Side-chain changes in a nanobody against an SMI1/KNR4 family protein

The target is an SMI1/KNR4 family protein from Pseudomonadota, or possibly one domain of it.

Target sequence: MRRYHSHLGRDIVLTGGSARDLAPGQFGVLAIDGGAGGWSVVHKGPDGEVVELNNEMHFELPEEALGFVKELIGLMASEDPAA

Starting nanobody, numbered sequentially rather than by an antibody scheme: QVQLVESGGGLVQAGGSLRLSCAASGNIGRFNNMGWYRQTPGSQRELVATIMRILGIFAGNTNYVDSVKGRFTISGDNAKNTVYLQMSSLKPEDTAVYYCNLYVLTARTLSRNEYWGQGTQVTVSS

Computed backbone of the complex, before any changes:
């Protein structure tokens, strides 16, 4: 049920479960209503605080959500001042 | 600093149409959502429609409250950092103050900021 990805040294967990499946520091792609409500993206901070990154906008497909997280991670690693 | 400028509200007869505009200025980053909320006196602010912008491009991901589906359309103009709400088949129940909302995710810090416009009145008469 869980799938693990790594992008630029950051961990991403794709799960049908909840943010409890995440370790501190991981990004999550979480199913809403088993996928029927779409997919959300979250980050669990070093202190365990979970933050939703897609603000009310759920992705229709899990691949789209994963792509969003990878783009975000890429910008986090870049020197682009607009990020 | 971020500023939101709303326009396009007013008085319209039931069955009519209006187009609201919201232009965002300042540094809004590459990951943001823009949208519209509405509020009547004595009620909480209600989501109307949102649209996602990724890497400076409106990605087409939209969300609508059920009561406006098929009647309202949110769209964006990437060059102007502007979103539009095309409202058609307007009903007296759509009468409200409409607020533009901007949610910004800063990738480098995972920081989130939320901004609101001053609101524009939409009044639908019978």
């Amino acid at each position: 049920m869980r799938r693990y990805h790594s992008h630029l040294g950051r961990d991403i967990v794709l799960t049908g479960g909840s943010a409890r499946d995440l370790a501190p520091g991981q990004f999550g792609v979480l199913a809403i209503d088993g996928g029927a409500g779409g997919w959300s993206v979250v980050h669990k901070g070093p202190d365990g605080e979970v933050v939703e990154l897609n603000n009310e906008m759920h992705f229709e497909l899990p691949e789209e959500a994963l792509g969003f997280v990878k783009e975000l991670i890429g910008l986090m690693a870049s020197e682009d001042p607009a990020a | 600093q971020v500023q939101l400028v709303e326009s396009g509200g007013g008085l319209v007869q039931a069955g009519g149409s209006l187009r609201l505009s919201c232009a965002a200025s300042g540094n809004i980053g590459r990951f943001n959502n823009m949208g519209w909320y509405r509020q009547t006196p004595g009620s909480q602010r209600e989501l109307v429609a949102t649209i996602m912008r990724i890497l400076g491009i409106f990605a087409g991901n939209t969300n609508y409250v059920d009561s406006v589906k098929g009647r309202f359309t949110i769209s964006g103009d990437n060059a102007k950092n502007t979103v539009y709400l095309q409202m058609s088949s307007l009903k007296p129940e759509d009468t409200a103050v409409y607020y533009c909302n901007l949610y910004v995710l800063t990738a480098r810090t995972l920081s989130r900021n939320e901004y609101w416009g001053q609101g524009t009145q939409v009044t639908v008469s019978s």

All structures and binding outcomes here are computed, and none is measured.

The first candidate makes two changes in the binder's CDR3, L105I and R108T. My read is a probable loss in predicted affinity relative to the parent, meaning the best design so far. In the parent, L105 rests against target L53 and L72, while R108 hydrogen-bonds to the target backbone at S78 and D80. The candidate has no reliable pose. Threonine may be too short to replace arginine, but the two effects cannot be separated, and neither change is kept.

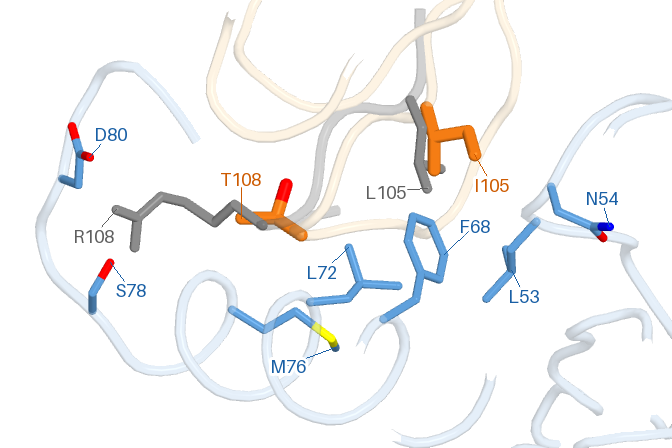
L105I and R108T overlaid on the parent's pose near target L53, L72, S78 and D80, with old side chains gray, new ones orange and target residues blue. Throughout, dashed lines are the polar contacts of just the one model drawn; the description keeps to bonds found in a majority of the models.

The predicted interface for E114Y, in CDR3, is likely worse than that of the parent. E114 has no consistent partner on the target, and the tyrosine version cannot be placed with confidence, so the contacts do not explain the result. Glutamate stays.

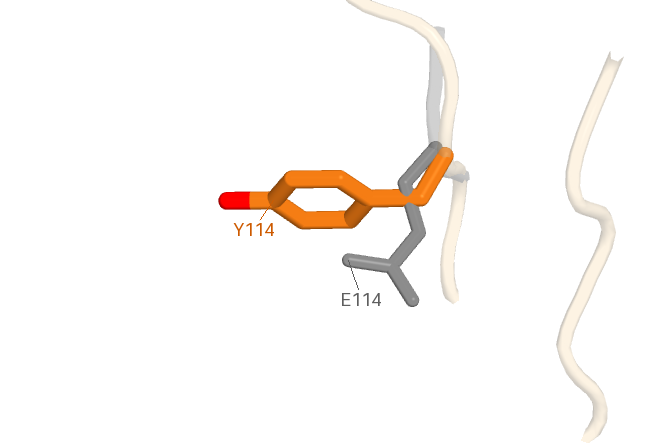
E114Y overlaid on the parent's pose, with no target residue near enough to draw.

With A107R in CDR3, the modelled association seems to deteriorate. A107 lies against target L75 and A83, and its backbone hydrogen-bonds to that of A83. No dependable pose emerges for arginine, whose long, charged side chain plausibly fits badly where the two chains run so close. The change is dropped.

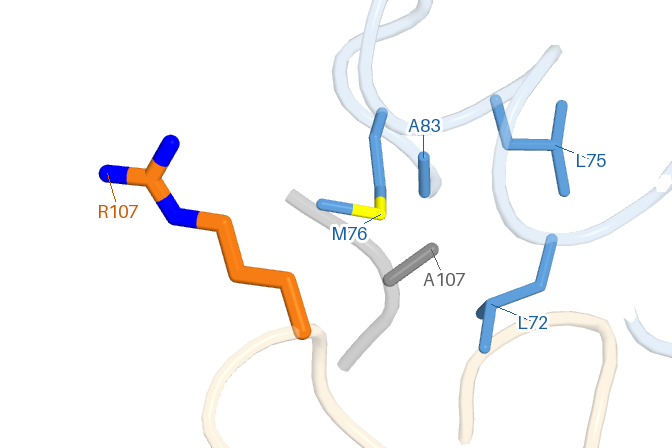
A107R on the parent's pose, beside target L72, L75, M76 and A83.

My read on M52L, in CDR2, is that predicted affinity probably falls. M52 nestles against target M57 and F59, while the candidate's placement is uncertain. Leucine is also hydrophobic, but it is branched and has less reach, so this patch may need methionine's flexible shape. The parent stands.

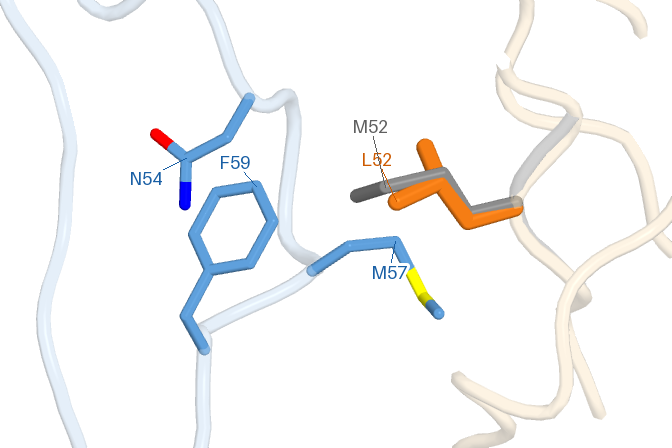
M52L on the parent's pose, with target N54, M57 and F59.

For R108N alone, the computed interface is likely poorer than the parent's, and arginine is retained. R108 donates hydrogen bonds to the backbone of target S78 and D80. Asparagine is also a donor but may not span the distance, although there is no trustworthy pose to confirm this.

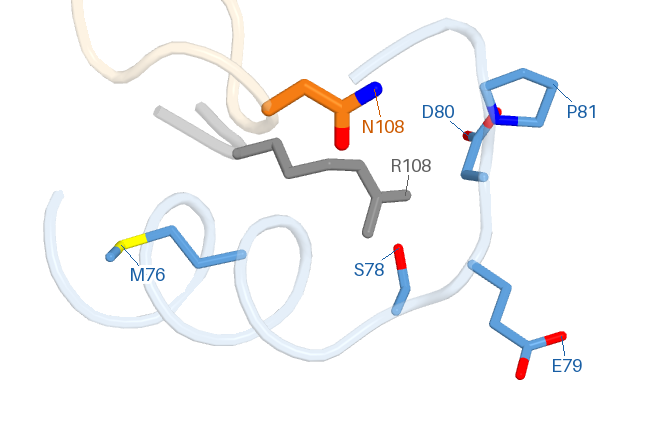
R108N on the parent's pose, along the target loop from S78 to P81.

With L110T in CDR3, predicted binding seems to weaken. L110 sits among target F27, H43, L72 and M76, a largely hydrophobic pocket between strands and helix. The candidate finds no clear binding position. Threonine, smaller and more polar, presumably fills that pocket poorly, and it is not carried forward.

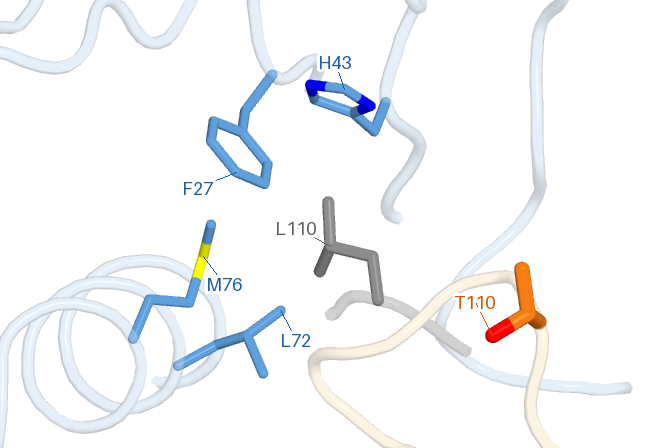
L110T on the parent's pose, among target F27, H43, L72 and M76.

The next candidate pairs I57N in CDR2 with T106I in CDR3, and I read it as a probable gain in predicted affinity. Binder position 57 makes no lasting target contact before or after, and position 106 only grazes target A83 in both forms. The contacts therefore explain little, and neither change can take the credit alone. Both enter the new parent.

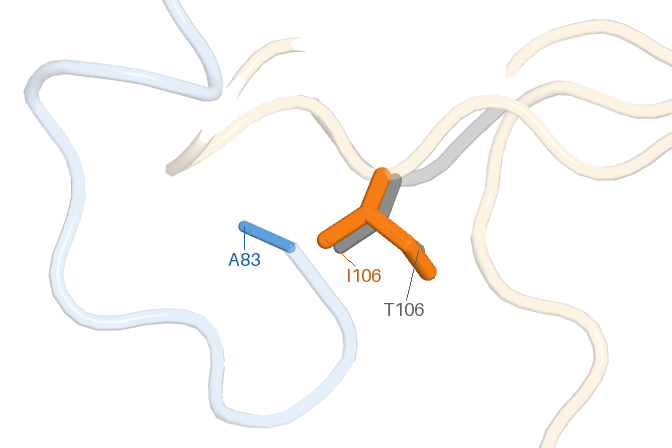
T106I beside target A83.

The modelled interface for A107G is likely far worse than that of this new parent. Alanine supplies a methyl group against target L75 and a backbone hydrogen bond to target A83, whereas the glycine candidate has no settled pose. Glycine removes the methyl and may loosen the loop that presents the bond. Alanine remains.

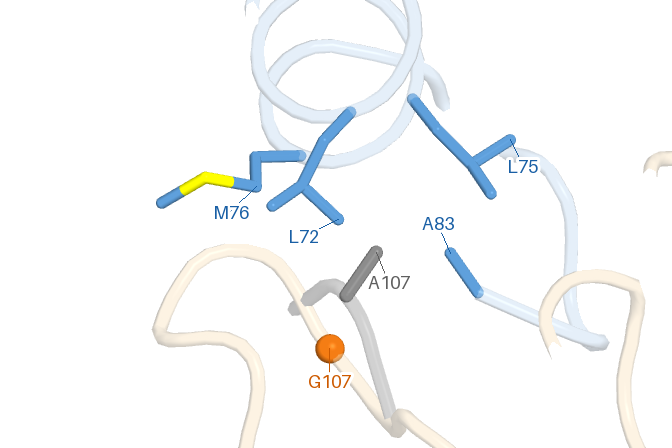
A107G on the parent's pose, near target L72, L75, M76 and A83.

With I54R in CDR2, the predicted association seems to improve greatly. Isoleucine touches F68 on the target helix. Arginine keeps that contact and adds a salt bridge to target E71, and a hydrogen bond also appears between binder N33 and target N54. Arginine seems to suit a hydrophobic patch with an acidic edge, since its carbon stem can pack while its tip pairs with the charge. This candidate becomes the parent.

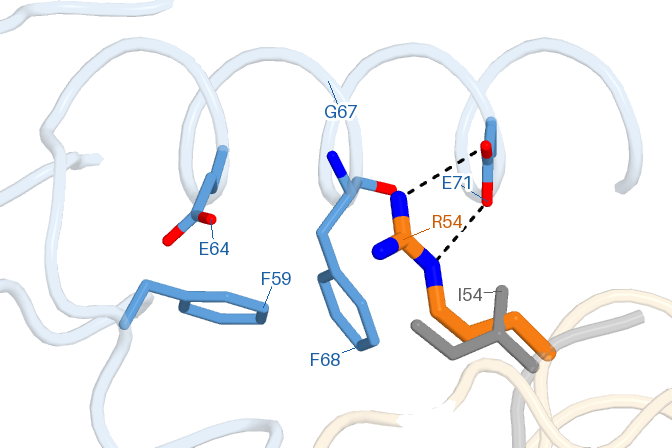
I54R with target F59, E64, G67, F68 and E71.

My read on L110A is a probable large loss in predicted affinity. Leucine here contacts target F27, H43, L53, L72 and M76, but alanine reaches only F27 and H43. Binder N33 also loses its hydrogen bond to target N54 and its packing against target M57. Taken with the threonine result, this suggests that the pocket needs enough hydrophobic bulk to fill it. Leucine stays.

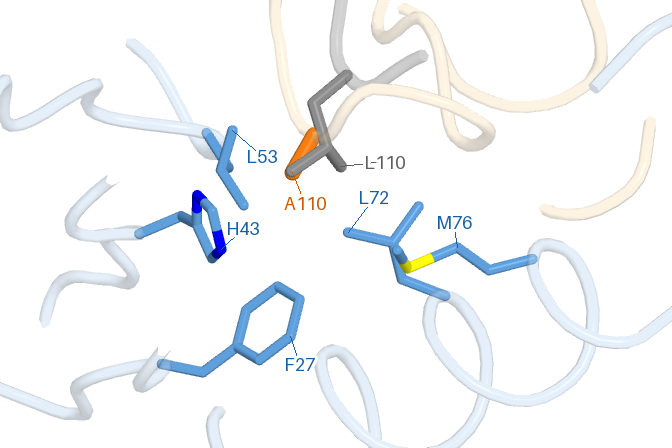
L110A among target F27, H43, L53, L72 and M76.

For Y103W and E114Y together, both in CDR3, the computed interface is likely better than the parent's. Y103 hydrogen-bonds to the backbone of target E52 and lies against target N54 and N55. Tryptophan gives up that bond but extends the packing to target L53. Y114 now both touches and hydrogen-bonds to target N55, where glutamate had no regular contact. Elsewhere, binder N33 loses a bond to target N54, and binder L105 its contact with target F68.

Broader aromatic coverage of this target loop may outweigh those losses. E114Y alone is unfavorable in the starting design, so its effect may depend on W103 or on the intervening changes, or tryptophan may simply compensate for it. The pair is carried forward.

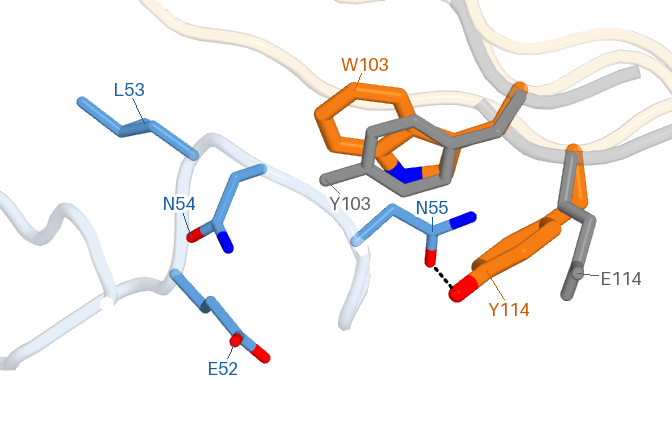
Y103W and E114Y along target E52, L53, N54 and N55.

With L105I and R112Y in CDR3, the modelled association seems to deteriorate sharply. Isoleucine keeps target L53 but exchanges target L72 for F68. Tyrosine still leans on target V51 but lacks arginine's hydrogen bond to the backbone of target E52. Binder R30, L55 and R108 also lose contacts with target A82, L75 and S78, respectively. This suggests a wider shift in fit that cannot be assigned to either change, and both are dropped.

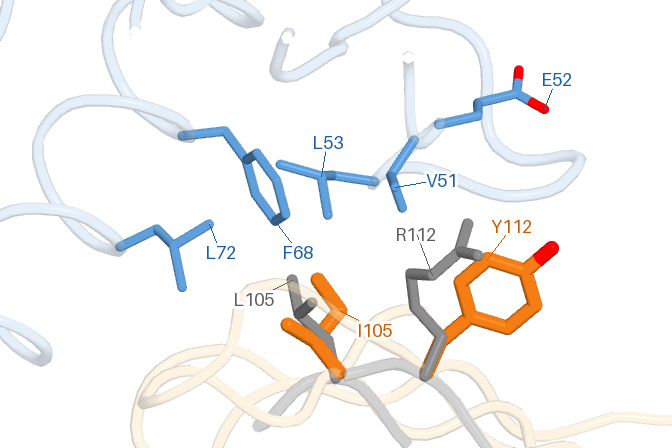
L105I and R112Y with target V51, E52, L53, F68 and L72.

I read A107I as probably a large drop in predicted affinity. Isoleucine keeps target L75 and adds target L72, but the backbone hydrogen bond to target A83 disappears. Binder R30 loses its salt bridge to target D80 and its contact with A82, and binder R108 its bond to target S78. The added bulk may push the target's tail away. Alanine is kept, having outperformed both smaller and larger replacements.

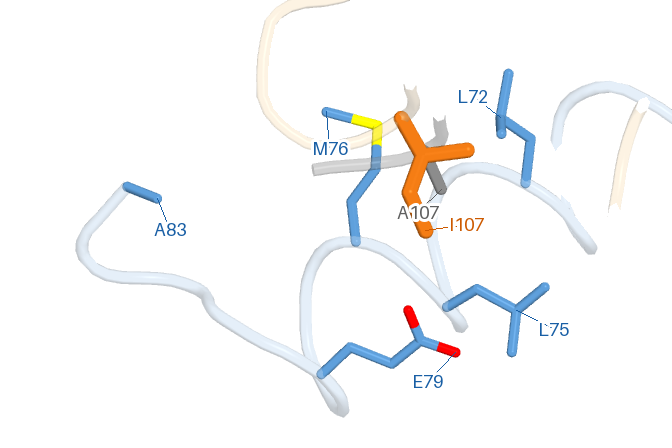
A107I near target L72, L75, M76, E79 and A83.

The predicted interface for L55E, in CDR2, is likely much worse than the parent's. Leucine lies across target E71 and L75. Glutamate keeps only E71, placing two negative charges close together, so repulsion and lost hydrophobic packing are plausible causes. Binder A107 and R108 also stop packing against target L75 and A83, respectively, and binder R112 loses its bond to target E52. The parent is unchanged.

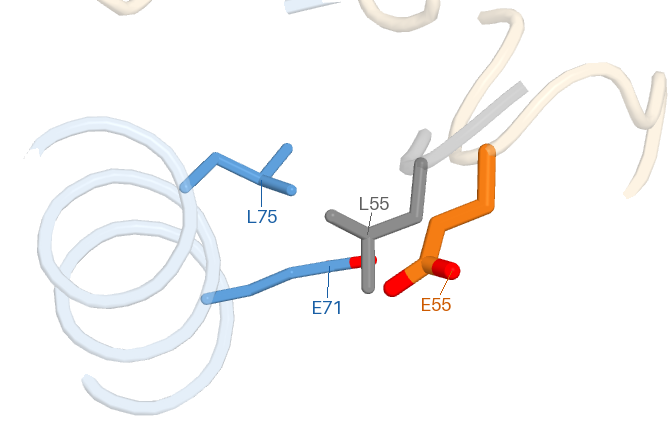
L55E beside target E71 and L75.

With I106F, the computed association seems to hold. Isoleucine merely brushes target A83, while phenylalanine settles against it, and binder A107 gains a contact with target L72. The extra packing brings no clear benefit, perhaps because position 106 lies at the rim of the interface. The parent keeps isoleucine.

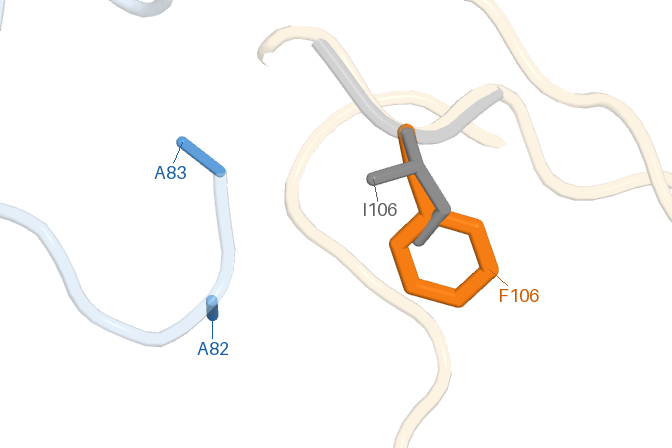
I106F beside target A82 and A83.

My read on L105G is that predicted affinity probably falls steeply. Leucine bridges target L53 and L72, and the glycine candidate cannot be placed reliably. Removing the side chain presumably leaves a gap between these hydrophobic residues and may also make CDR3 more flexible. Leucine is retained.

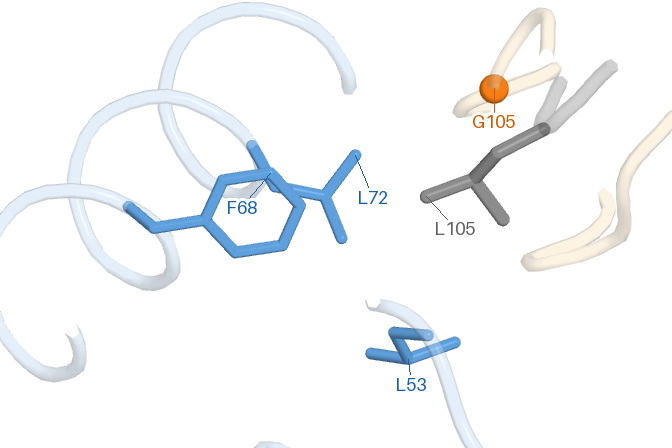
L105G near target L53, F68 and L72.

For R30M in CDR1, combined with I106V in CDR3, the modelled interface is likely worse than the parent's. Methionine preserves arginine's contact with target L75 but loses target A82 and the salt bridge to D80. Valine gives up the light touch on target A83. The backbone bonds from binder A107 and R108 to A83 also go, as does the bond from R108 to target S78. A looser hold on the tail may be responsible, though either change could contribute. Neither is kept.

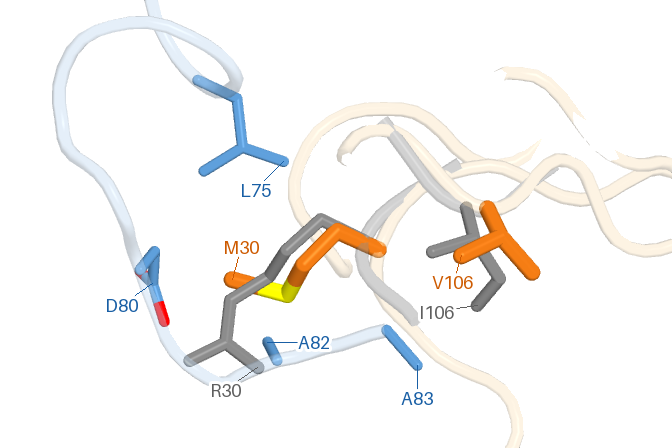
R30M and I106V with target L75, D80, A82 and A83 nearby.

With L55R, the predicted association seems to deteriorate greatly. Where leucine packs against target E71 and L75, arginine only skims E71 and forms no salt bridge. Binder R108 gains a contact with target E79 but loses its backbone bond to target A83. Since both charges fare badly at position 55, the loss of leucine's hydrophobic packing is the likely common cause, and a nearby acid is evidently not enough to make arginine useful. The change is dropped.

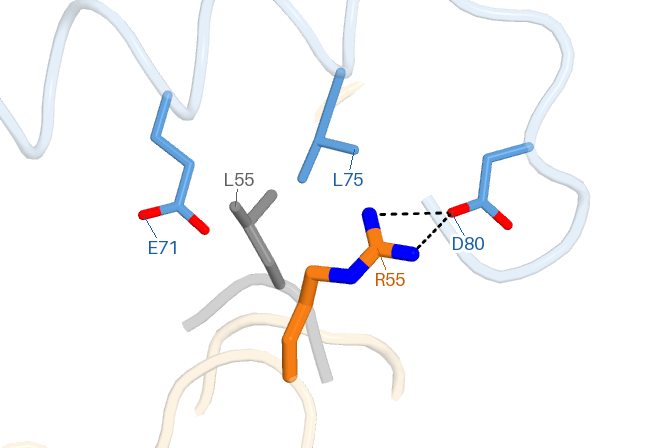
L55R with target E71, L75 and D80.

I read L105Y together with R108V as a probable large loss in predicted affinity. In the parent, L105 fits against target L53 and L72, while R108 hydrogen-bonds to the target backbone at S78, D80 and A83 and also rests on A83. The candidate has no convincing pose. Tyrosine may be too large for leucine's place, and valine's side chain cannot donate hydrogen bonds, but their shares in the outcome are unknown. The parent stands.

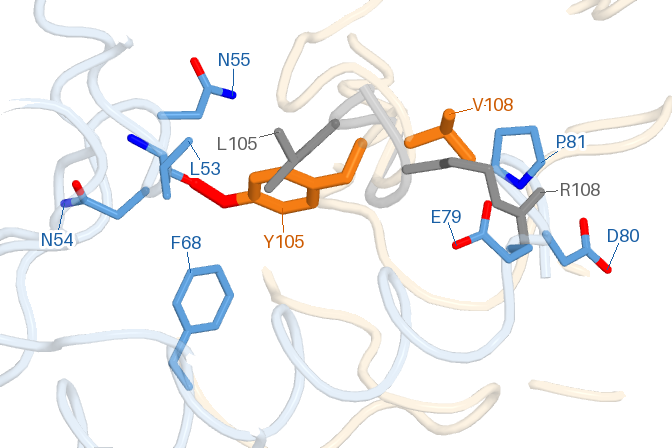
L105Y and R108V on the parent's pose, near target L53, N54, N55, F68, E79, D80 and P81.

The best design overall carries I54R, I57N, Y103W, T106I and E114Y. It is predicted to bind far better than the starting nanobody, and its interface is modelled with confidence.

Final sequence: QVQLVESGGGLVQAGGSLRLSCAASGNIGRFNNMGWYRQTPGSQRELVATIMRRLGNFAGNTNYVDSVKGRFTISGDNAKNTVYLQMSSLKPEDTAVYYCNLWVLIARTLSRNYYWGQGTQVTVSS

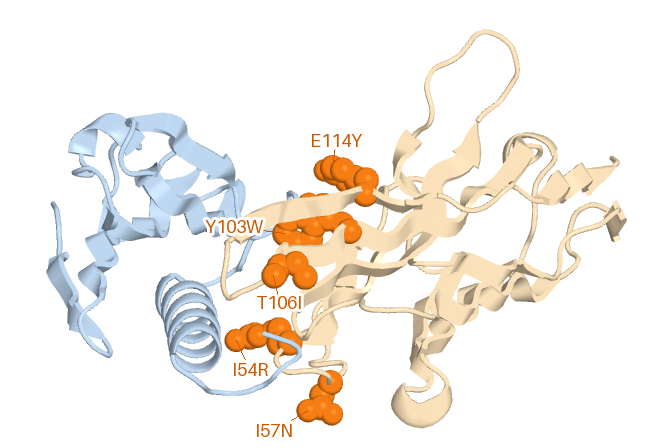
The whole final complex, with the target pale blue, the binder pale orange and the side chains that differ from the start as orange spheres.

The predictions favor a binder with a closely fitted hydrophobic center. Binder L110 fills the pocket formed by target F27, H43, L53 and L72, binder L105 spans target L53 and L72, and binder M52 covers target M57, F59 and F68. Along the target helix, position 55 prefers leucine to either charge, and binder F31 contacts target F68, E71, L72 and L75, though no candidate tests it. Position 107 favors alanine, which touches target L75 while leaving room for the backbone bond to target A83.

Around that center, the predictions favor arginines that can reach a specific partner: binder R54 with target E71, and binder R108 with the backbone of the target's tail. Binder R30 with target D80 and binder R112 with the backbone of target E52 fit the same pattern, although they are only tested alongside other changes. The binder's aromatic W103 and Y114 are favored as a pair over the target loop from L53 to N55, and position 106 accepts isoleucine or phenylalanine about equally.

The changes to avoid, on these predictions, are shrinking binder L105 or L110, making A107 smaller or larger, charging position 55 and shortening R108. Even a conservative swap such as M52L is disfavored, which suggests that this target selects for side-chain shape as well as hydrophobicity.